# Edits to a minibinder against a Rhizobium DUF6894 protein

The target was a DUF6894 domain-containing protein from an unclassified Rhizobium.

Target sequence: MQTLFLHLRKGDVIVRDAEGQDFETILAAKDAAAGSLREISAEQLIANQRLLIDSIEIRDAQDRLLATVNTDETILPLLPWRLQKA

Starting binder sequence: QRPPRAARWYGTRGLLAGDLLRARRRARLGGRRYLADIATTIDPREATQVTADATLRDLDTGEVVDARAQVYVDELTTPDGERYATLYLLIRLR

In silico complex, binder last:
């Protein structure tokens, strides 16, 4: 169990997670980050807005970057197969 | 001692009346589905991140629990004189 911080990256801006959350594993934190990106993206699509969040950066209490979960990599597999080409 | 509870980021639009910001949105936390109601005061002259109290209503049981939200105001718009804010919310159970 480790406290990890899921910060949003929007271009050059970082919107920080002030308190963090406890996770058993880095994989659990990555799953939570993907869930958050799906929630943000769904709302922006409903609002007919561009997807503005680039990624969630997962950091520890010493601000060390442990993983990055990208919005495009999270969303692309959910699109129709004809739209999934790189 | 209790561990921190589940938290999740959401995007939403909030209605801004004067300095009072209101937002309502579905949230999924700790394996449960909620309707979240967030109200807070912001200074519209500054890009701000504030902490607000949130009220969560469990959509299956009707139970109401207290929560906390970190609110980041990304953009203010004023279509037809009504003010809206694009928000990123980090909603967490207490």
């Amino acid at each position: 169990m480790q406290t990890l911080f899921l910060h949003l990256r929007k271009g050059d801006v970082i919107v920080r997670d002030a308190e963090g959350q406890d996770f058993e594993t880095i994989l659990a934190a990555k799953d939570a980050a993907a869930g958050s990106l799906r929630e943000i993206s769904a709302e922006q699509l409903i609002a007919n807005q561009r997807l503005l969040i680039d990624s969630i950066e997962i950091r520890d209490a010493q601000d060390r970057l442990l993983a990055t979960v990208n919005t495009d990599e999270t969303i692309l597999p959910l699109l129709p197969w004809r739209l999934q080409k790189a | 001692q209790r561990p921190p509870r589940a938290a999740r980021w959401y995007g939403t639009r909030g209605l801004l009346a004067g300095d009072l910001l209101r937002a309502r949105r579905r949230a999924r936390l700790g394996g449960r589905r909620y309707l979240a109601d967030i109200a807070t005061t912001i200074d519209p002259r500054e890009a701000t991140q504030v902490t607000a109290d949130a009220t969560l209503r469990d959509l299956d049981t009707g139970e109401v629990v207290d929560a906390r939200a970190q609110v980041y105001v990304d953009e203010l718009t004023t279509p037809d004189g009504e003010r809206y804010a694009t928000l990123y919310l980090l909603i967490r159970l207490r």

All structures and changes in binding described here were predicted by computation, and none was measured.

## Trial 1: R8Q

On the binder's first strand, R8 lay against target G35, S36 and E39 and formed a salt bridge with E39. Replacing it with glutamine was computed to be neutral, so the starting design remained the incumbent. Q8 kept touching S36 and hydrogen-bonded to the backbone of G35, which may have offset the lost charge pair.

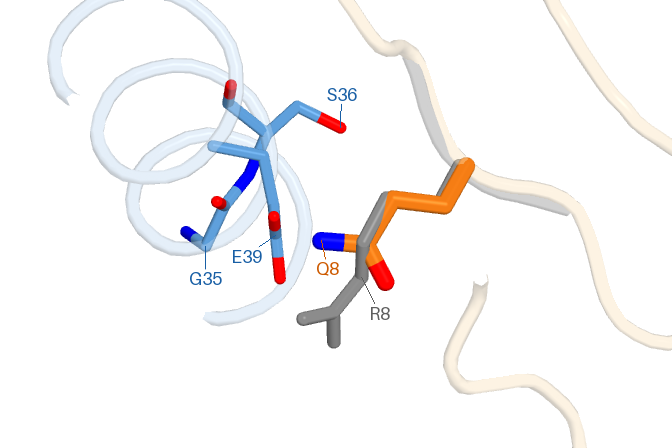
R8Q beside target G35, S36 and E39, with the old side chain gray, the new one orange and target residues blue. Throughout, dashed lines are the polar contacts of just the one model drawn; the discussion ignores those that don't recur across predictions.

## Trial 2: R92E

Binder R92, on the sixth strand, formed salt bridges with D17 and E19 in a target loop. The charge reversal was computed to be unfavorable and was dropped. E92 placed a negative charge near E19, probably turning attraction into repulsion. New hydrogen bonds from binder Q49 and Q70 to the same loop did not appear to compensate.

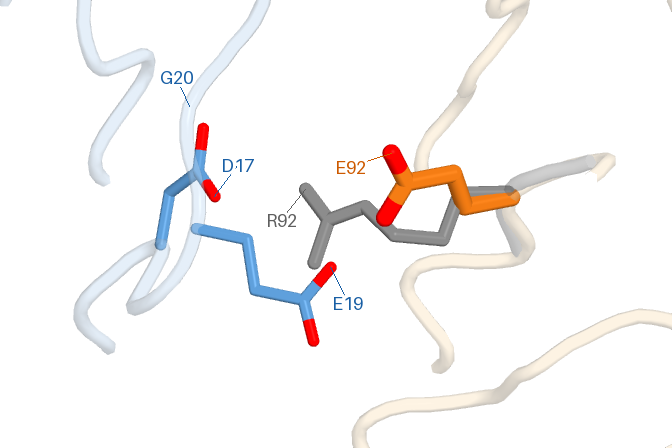
R92E with target D17, E19 and G20.

## Trial 3: W9Y/Y10K

Binder W9, on the first strand, nestled among target L8, V15, D17, S36 and I40, hydrogen-bonding to the L6 backbone and, through its own backbone, to S36. Its neighbor Y10 rested on target E39. The paired edit was computed to be strongly unfavorable.

Y9 kept the L6 hydrogen bond but lost V15, D17, I40 and the hydrogen bond to S36. Binder K10 paired with target E39 and E43, while binder R25 let go of E39. The smaller ring probably filled the tryptophan's site poorly, though the two edits' effects could not be separated.

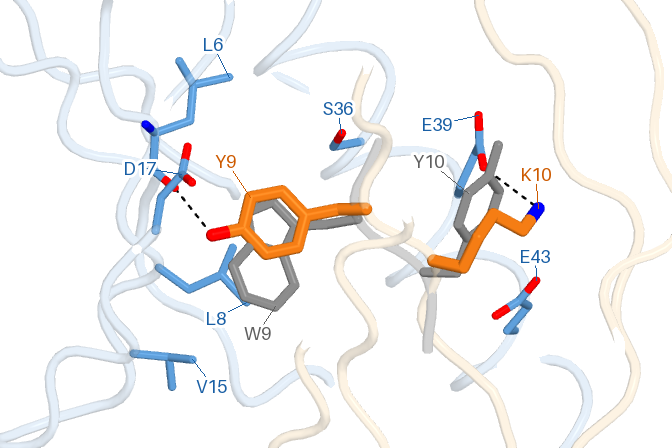
W9Y/Y10K among target L6, L8, V15, D17, S36, E39 and E43.

## Trial 4: A39S/L90K

Binder A39, on the third strand, had no stable contact with the target, while L90, on the sixth, leaned against target D17. Together the edits were computed to be favorable, and both entered the incumbent.

K90 preserved that packing and added a salt bridge to D17, which binder R92 gave up. Binder Q70 traded its hydrogen bond to the target's R16 backbone for one to D17, and binder Q49 picked up R16. A lysine beside an aspartate was the likelier source of the gain, since S39 made no lasting contact, but neither edit was tested alone.

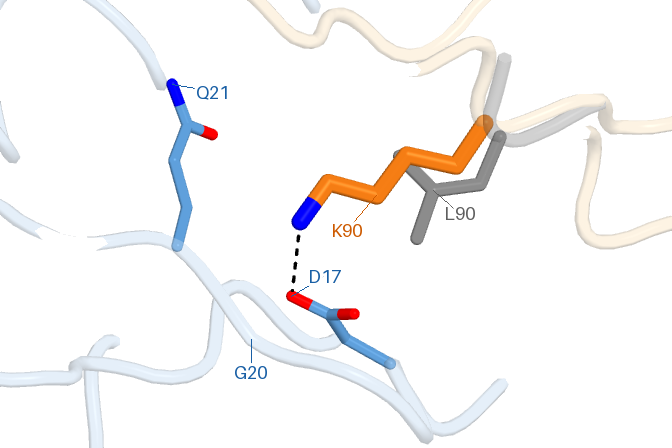
L90K near target D17, G20 and Q21.

## Trial 5: Y10R/R25N

Binder Y10 touched target E39, and R25, on the second strand, formed salt bridges with the target's helical E39 and E43. This combination was computed to be highly unfavorable and was set aside.

R10 paired with E39, but N25 no longer engaged the target, and binder W9 lost its packing against S36 and I40. Disturbance of the tryptophan may have mattered as much as the lost salt bridges, although it was unclear which edit caused it.

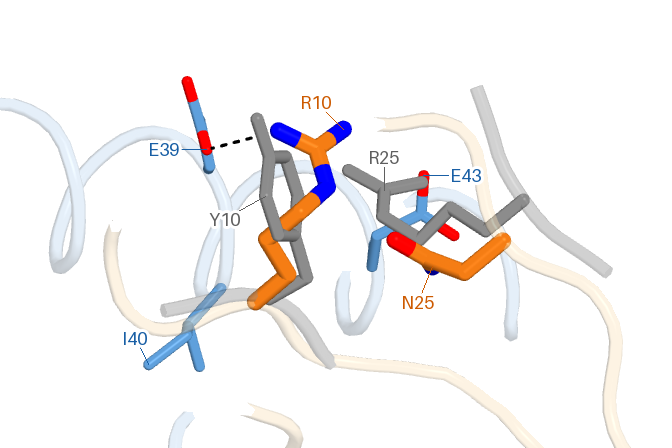
Y10R/R25N facing target E39, I40 and E43.

## Trial 6: R25K

This edit shortened binder R25, the partner of target E39 and E43, while keeping its charge. The computed effect was negligible, and the incumbent retained arginine. K25 paired with E43 alone, suggesting that the bridge from this position to E39 was dispensable.

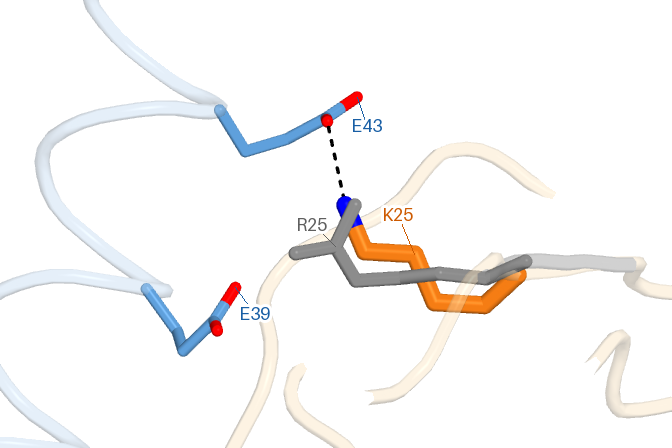
R25K with target E39 and E43.

## Trial 7: P4E/A7I

Binder P4, in the N-terminal loop, grazed target D22, and A7, on the first strand, only brushed target Q21. Changing both was computed to be unfavorable.

I7 packed against Q21 and made a backbone hydrogen bond to it, while E4 found no steady partner. Binder R8, however, lost its packing on E39 and came close to target R38. That meeting of positive charges may have outweighed the added contact, but it could not be assigned to either edit.

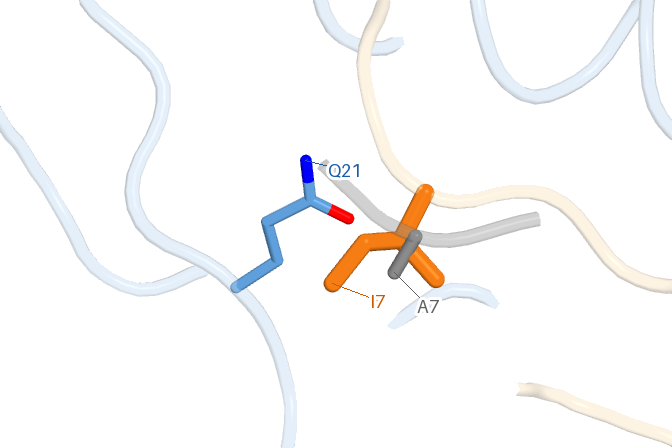
A7I next to target Q21.

## Trial 8: P4Y

Binder P4, with its faint contact to target D22, became tyrosine. The edit was computed to be neutral and was not kept. Y4 formed no persistent contact, so the large ring apparently had nothing to contribute from this loop position.

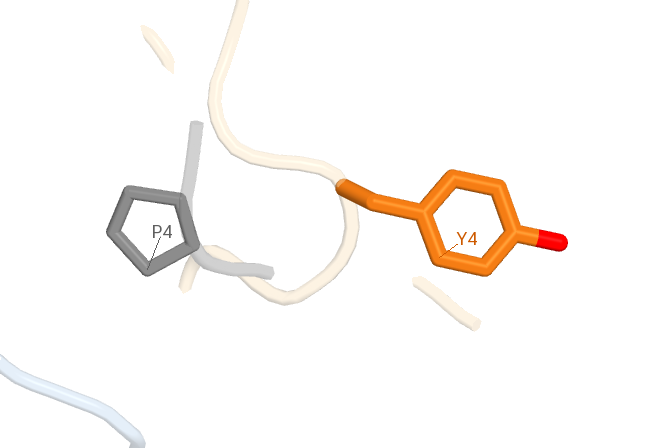
P4Y, with the old binder overlaid on the new pose and no target residue near enough to draw.

## Trial 9: K90E

Binder K90 lay against target D17 and formed a salt bridge with it. Glutamate in its place was computed to be unfavorable, and lysine stayed.

E90 still touched D17, now with matching charge. Binder R92 recovered its bridge to D17, but Q70 lost its hydrogen bonds to D17 and the A18 backbone. As in trial 2, an acid facing this acidic loop probably paid an electrostatic penalty.

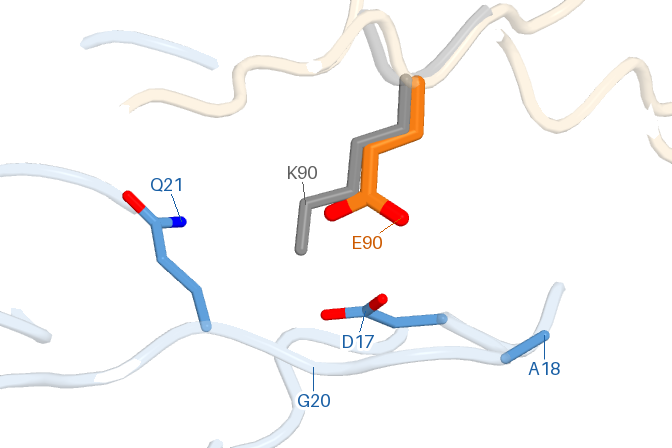
K90E near target D17, A18, G20 and Q21.

## Trial 10: D74T

On the binder's fifth strand, D74 packed against target K10 and formed a salt bridge with it. Threonine here was computed to be unfavorable. T74 made only glancing contact with the lysine, and because no other contacts changed, the missing charge pair was the most direct explanation.

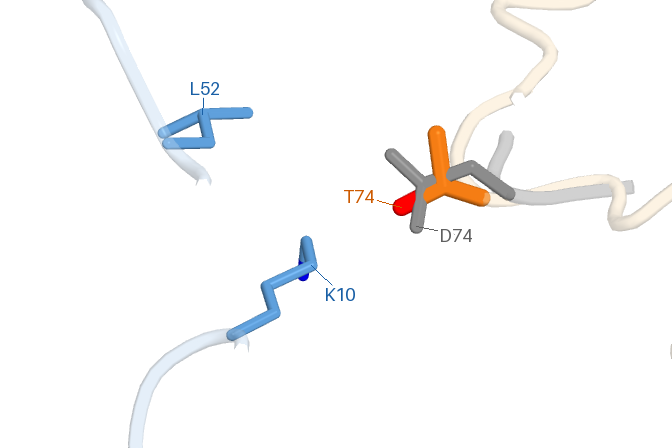
D74T with target K10 and L52.

## Trial 11: D74N/Y88N

Binder D74 was the salt-bridge partner of target K10. Y88, on the sixth strand, covered target L8, I40 and I53 and hydrogen-bonded to Q44. The move to two asparagines was computed to be unfavorable and was discarded.

N74 held K10 through a hydrogen bond only, and N88 reached just L8. Both a weaker hold on the lysine and poorer coverage of the hydrophobic patch could have contributed.

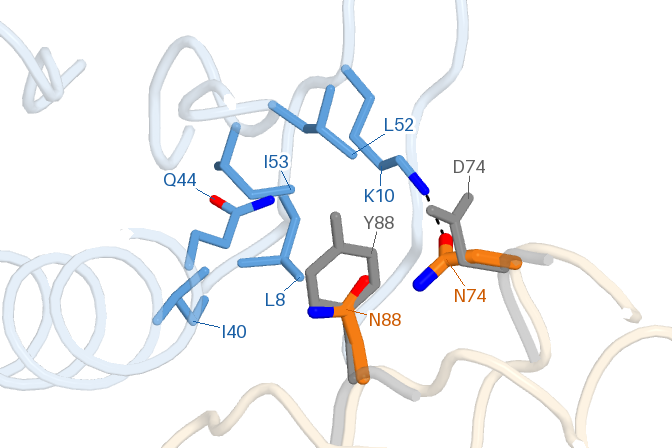
D74N/Y88N among target L8, K10, I40, Q44, L52 and I53.

## Trial 12: R5L

Binder R5, in the N-terminal loop, made marginal contact with target Q21. Leucine was computed to make little difference, leaving the incumbent unchanged. L5 settled against target A32, and binder A7 and K90 gained hydrogen bonds to Q21, but R8 lost its salt bridge to E39. These modest shifts may have canceled out.

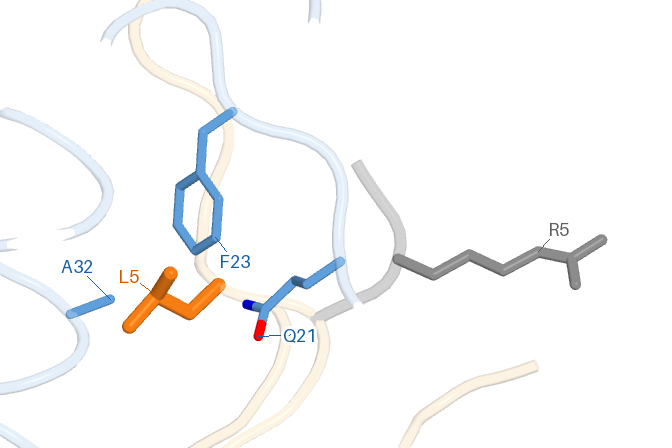
R5L with target Q21, F23 and A32, the old binder overlaid on the new pose.

## Trial 13: G11R

Binder G11, on the first strand, had no side chain and scarcely met target I40 and E43. Arginine was computed to be favorable, and G11R joined A39S/L90K in the incumbent.

R11 packed along target I40, E43 and Q44, formed a salt bridge with E43 and hydrogen-bonded to target Q49. Binder R25 relinquished E43, and Y88 gained contact with target K10. Since the E43 bridge merely changed hands, the benefit probably came from a long side chain filling unused space while also making polar contacts at its tip.

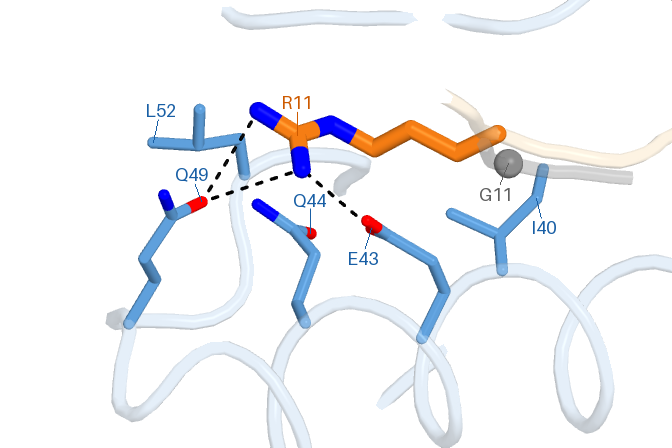
G11R among target I40, E43, Q44, Q49 and L52.

## Trial 14: R11D/K90L

Binder R11 and K90 formed salt bridges with target E43 and D17, respectively, and R11 also reached target Q49. Replacing both was computed to be strongly unfavorable.

D11 touched I40 and E43 and hydrogen-bonded to Q44, but lost the salt bridge and the link to Q49. L90 kept only its packing on D17, and binder Q70 lost its hydrogen bond there. Binder R25 returned to E43 without rescuing the design. Removing positive charge from both acidic regions probably explained the drop, in unknown shares.

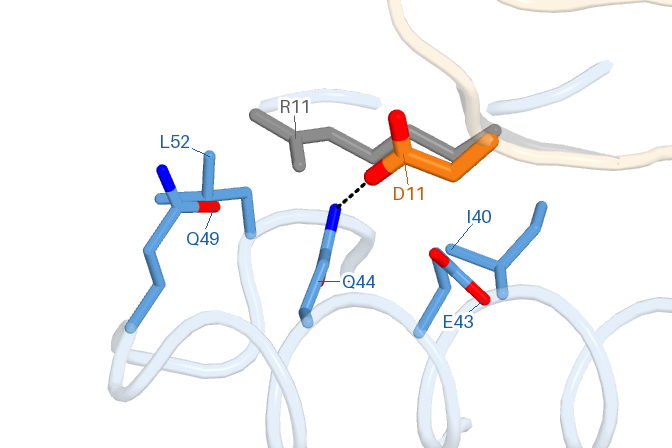
R11D with target I40, E43, Q44, Q49 and L52.

## Trial 15: W9M/Y10V

Binder W9 spanned target L8, V15, D17, S36 and I40 and hydrogen-bonded to the L6 backbone, while Y10 lay on target E39. Exchanging the two aromatics was computed to be unfavorable, so both stayed.

M9 touched L6, L8 and S36 and preserved the backbone hydrogen bond to S36, but lost V15, D17, I40 and the hydrogen bond to L6. V10 still contacted E39. As in trial 3, the contacts pointed toward the missing indole, though position 10 had again changed with it.

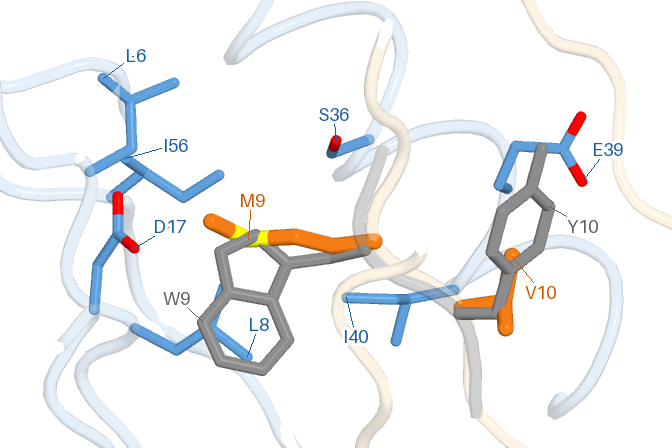
W9M/Y10V among target L6, L8, D17, S36, E39, I40 and I56.

## Trial 16: Q70R/Y88D

Binder Q70, on the fifth strand, lay along target D17, A18 and E19, hydrogen-bonding to D17 and the A18 backbone. Y88 covered target L8, K10, I40 and I53. The pair of edits was computed to be unfavorable.

R70 merely touched E19, forming no salt bridge. D88 paired with target K10 but lost I40 and I53, while binder R11 came near that lysine and lost its polar links to target E43 and Q49. The new charge pair was probably a poor exchange for aromatic packing and established polar contacts.

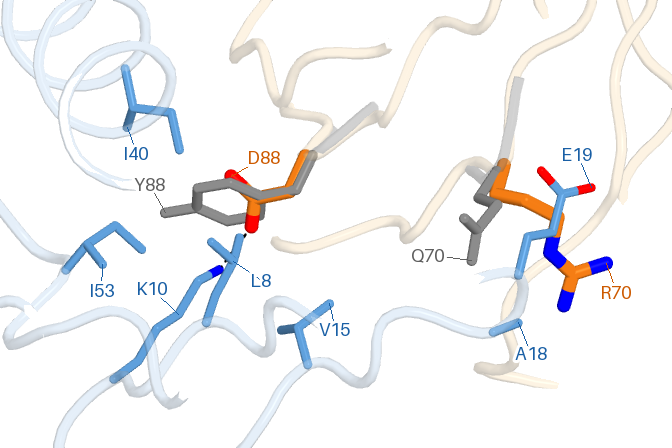
Q70R/Y88D with target L8, K10, V15, A18, E19, I40 and I53.

## Trial 17: R11H/Q70R

Binder R11 bridged to target E43 and hydrogen-bonded to target Q49, while Q70 hydrogen-bonded to the target's acidic loop. This pairing was computed to be very unfavorable and was not adopted.

H11 still packed against I40, E43 and Q44 but made neither of arginine's polar contacts. R70 touched only A18, and binder Q49 lost the target's R16 backbone. The result suggested that bulk could not replace well-placed polar groups, without showing which edit cost more.

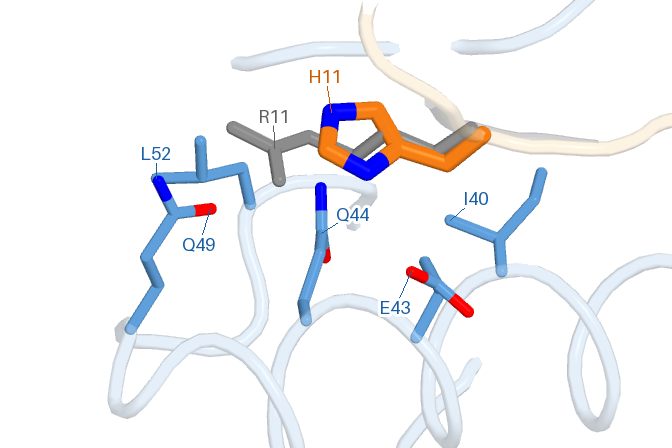
R11H beside target I40, E43, Q44, Q49 and L52.

## Trial 18: R25Y

In the incumbent, binder R25 formed a salt bridge only with target E39. Tyrosine was computed to be about neutral, and arginine was retained. Y25 just skimmed E39. With binder R8 also paired to that glutamate and R11 holding E43, the charge at position 25 was probably redundant.

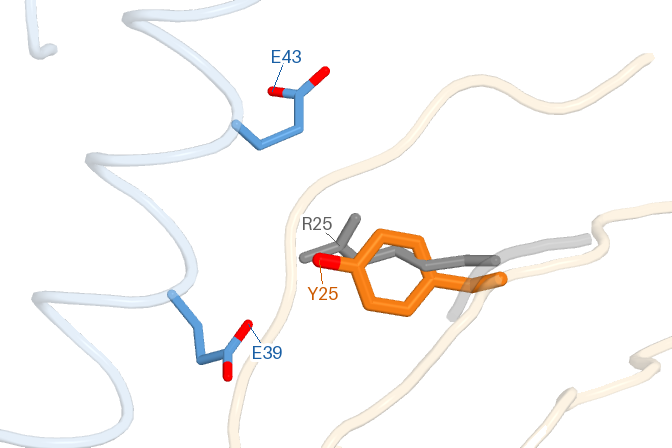
R25Y near target E39 and E43.

## The resulting design

The best design carried G11R/A39S/L90K. It was computed to be far more favorable than the starting binder, and its interface was predicted with confidence.

Final binder sequence: QRPPRAARWYRTRGLLAGDLLRARRRARLGGRRYLADISTTIDPREATQVTADATLRDLDTGEVVDARAQVYVDELTTPDGERYATLYLKIRLR

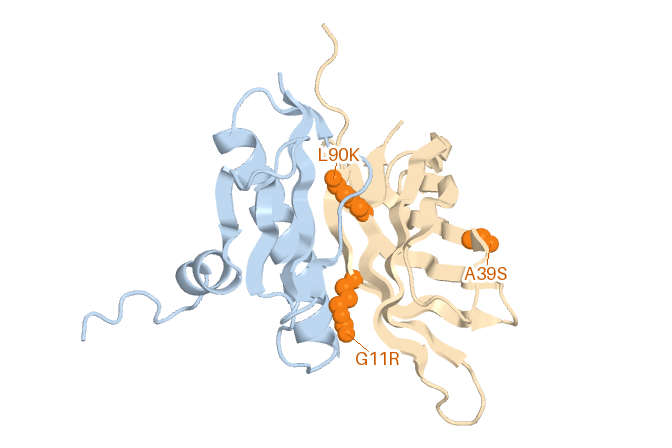
The whole final complex, with the target pale blue, the binder pale orange and side chains that differ from the start as orange spheres.

## What the predictions favored against this target

The predictions favored large aromatics over the target's hydrophobic surface: binder W9 against L8, V15 and I40, with its hydrogen bond to the L6 backbone, and binder Y88 against L8, I40 and I53. Every trial that changed either, or binder Y10, was computed to be unfavorable, although each involved a second edit.

Around that core, they favored complementary charge. The clearest gain was a long, positive arginine at binder position 11, packing along the target helix and reaching target E43 and Q49. The target's D17 and E19 loop was best matched by binder K90 and R92, with Q70 supplying hydrogen bonds that arginine did not reproduce. Target K10 called for an acid at binder position 74.

The predictions argued against acids at binder positions 90 and 92, removing the charge at 74, and giving up aromatic packing to gain a salt bridge. Binder positions 4, 5, 8 and 25 each tolerated at least one substitution with no predicted gain, leaving them as places with room for variation.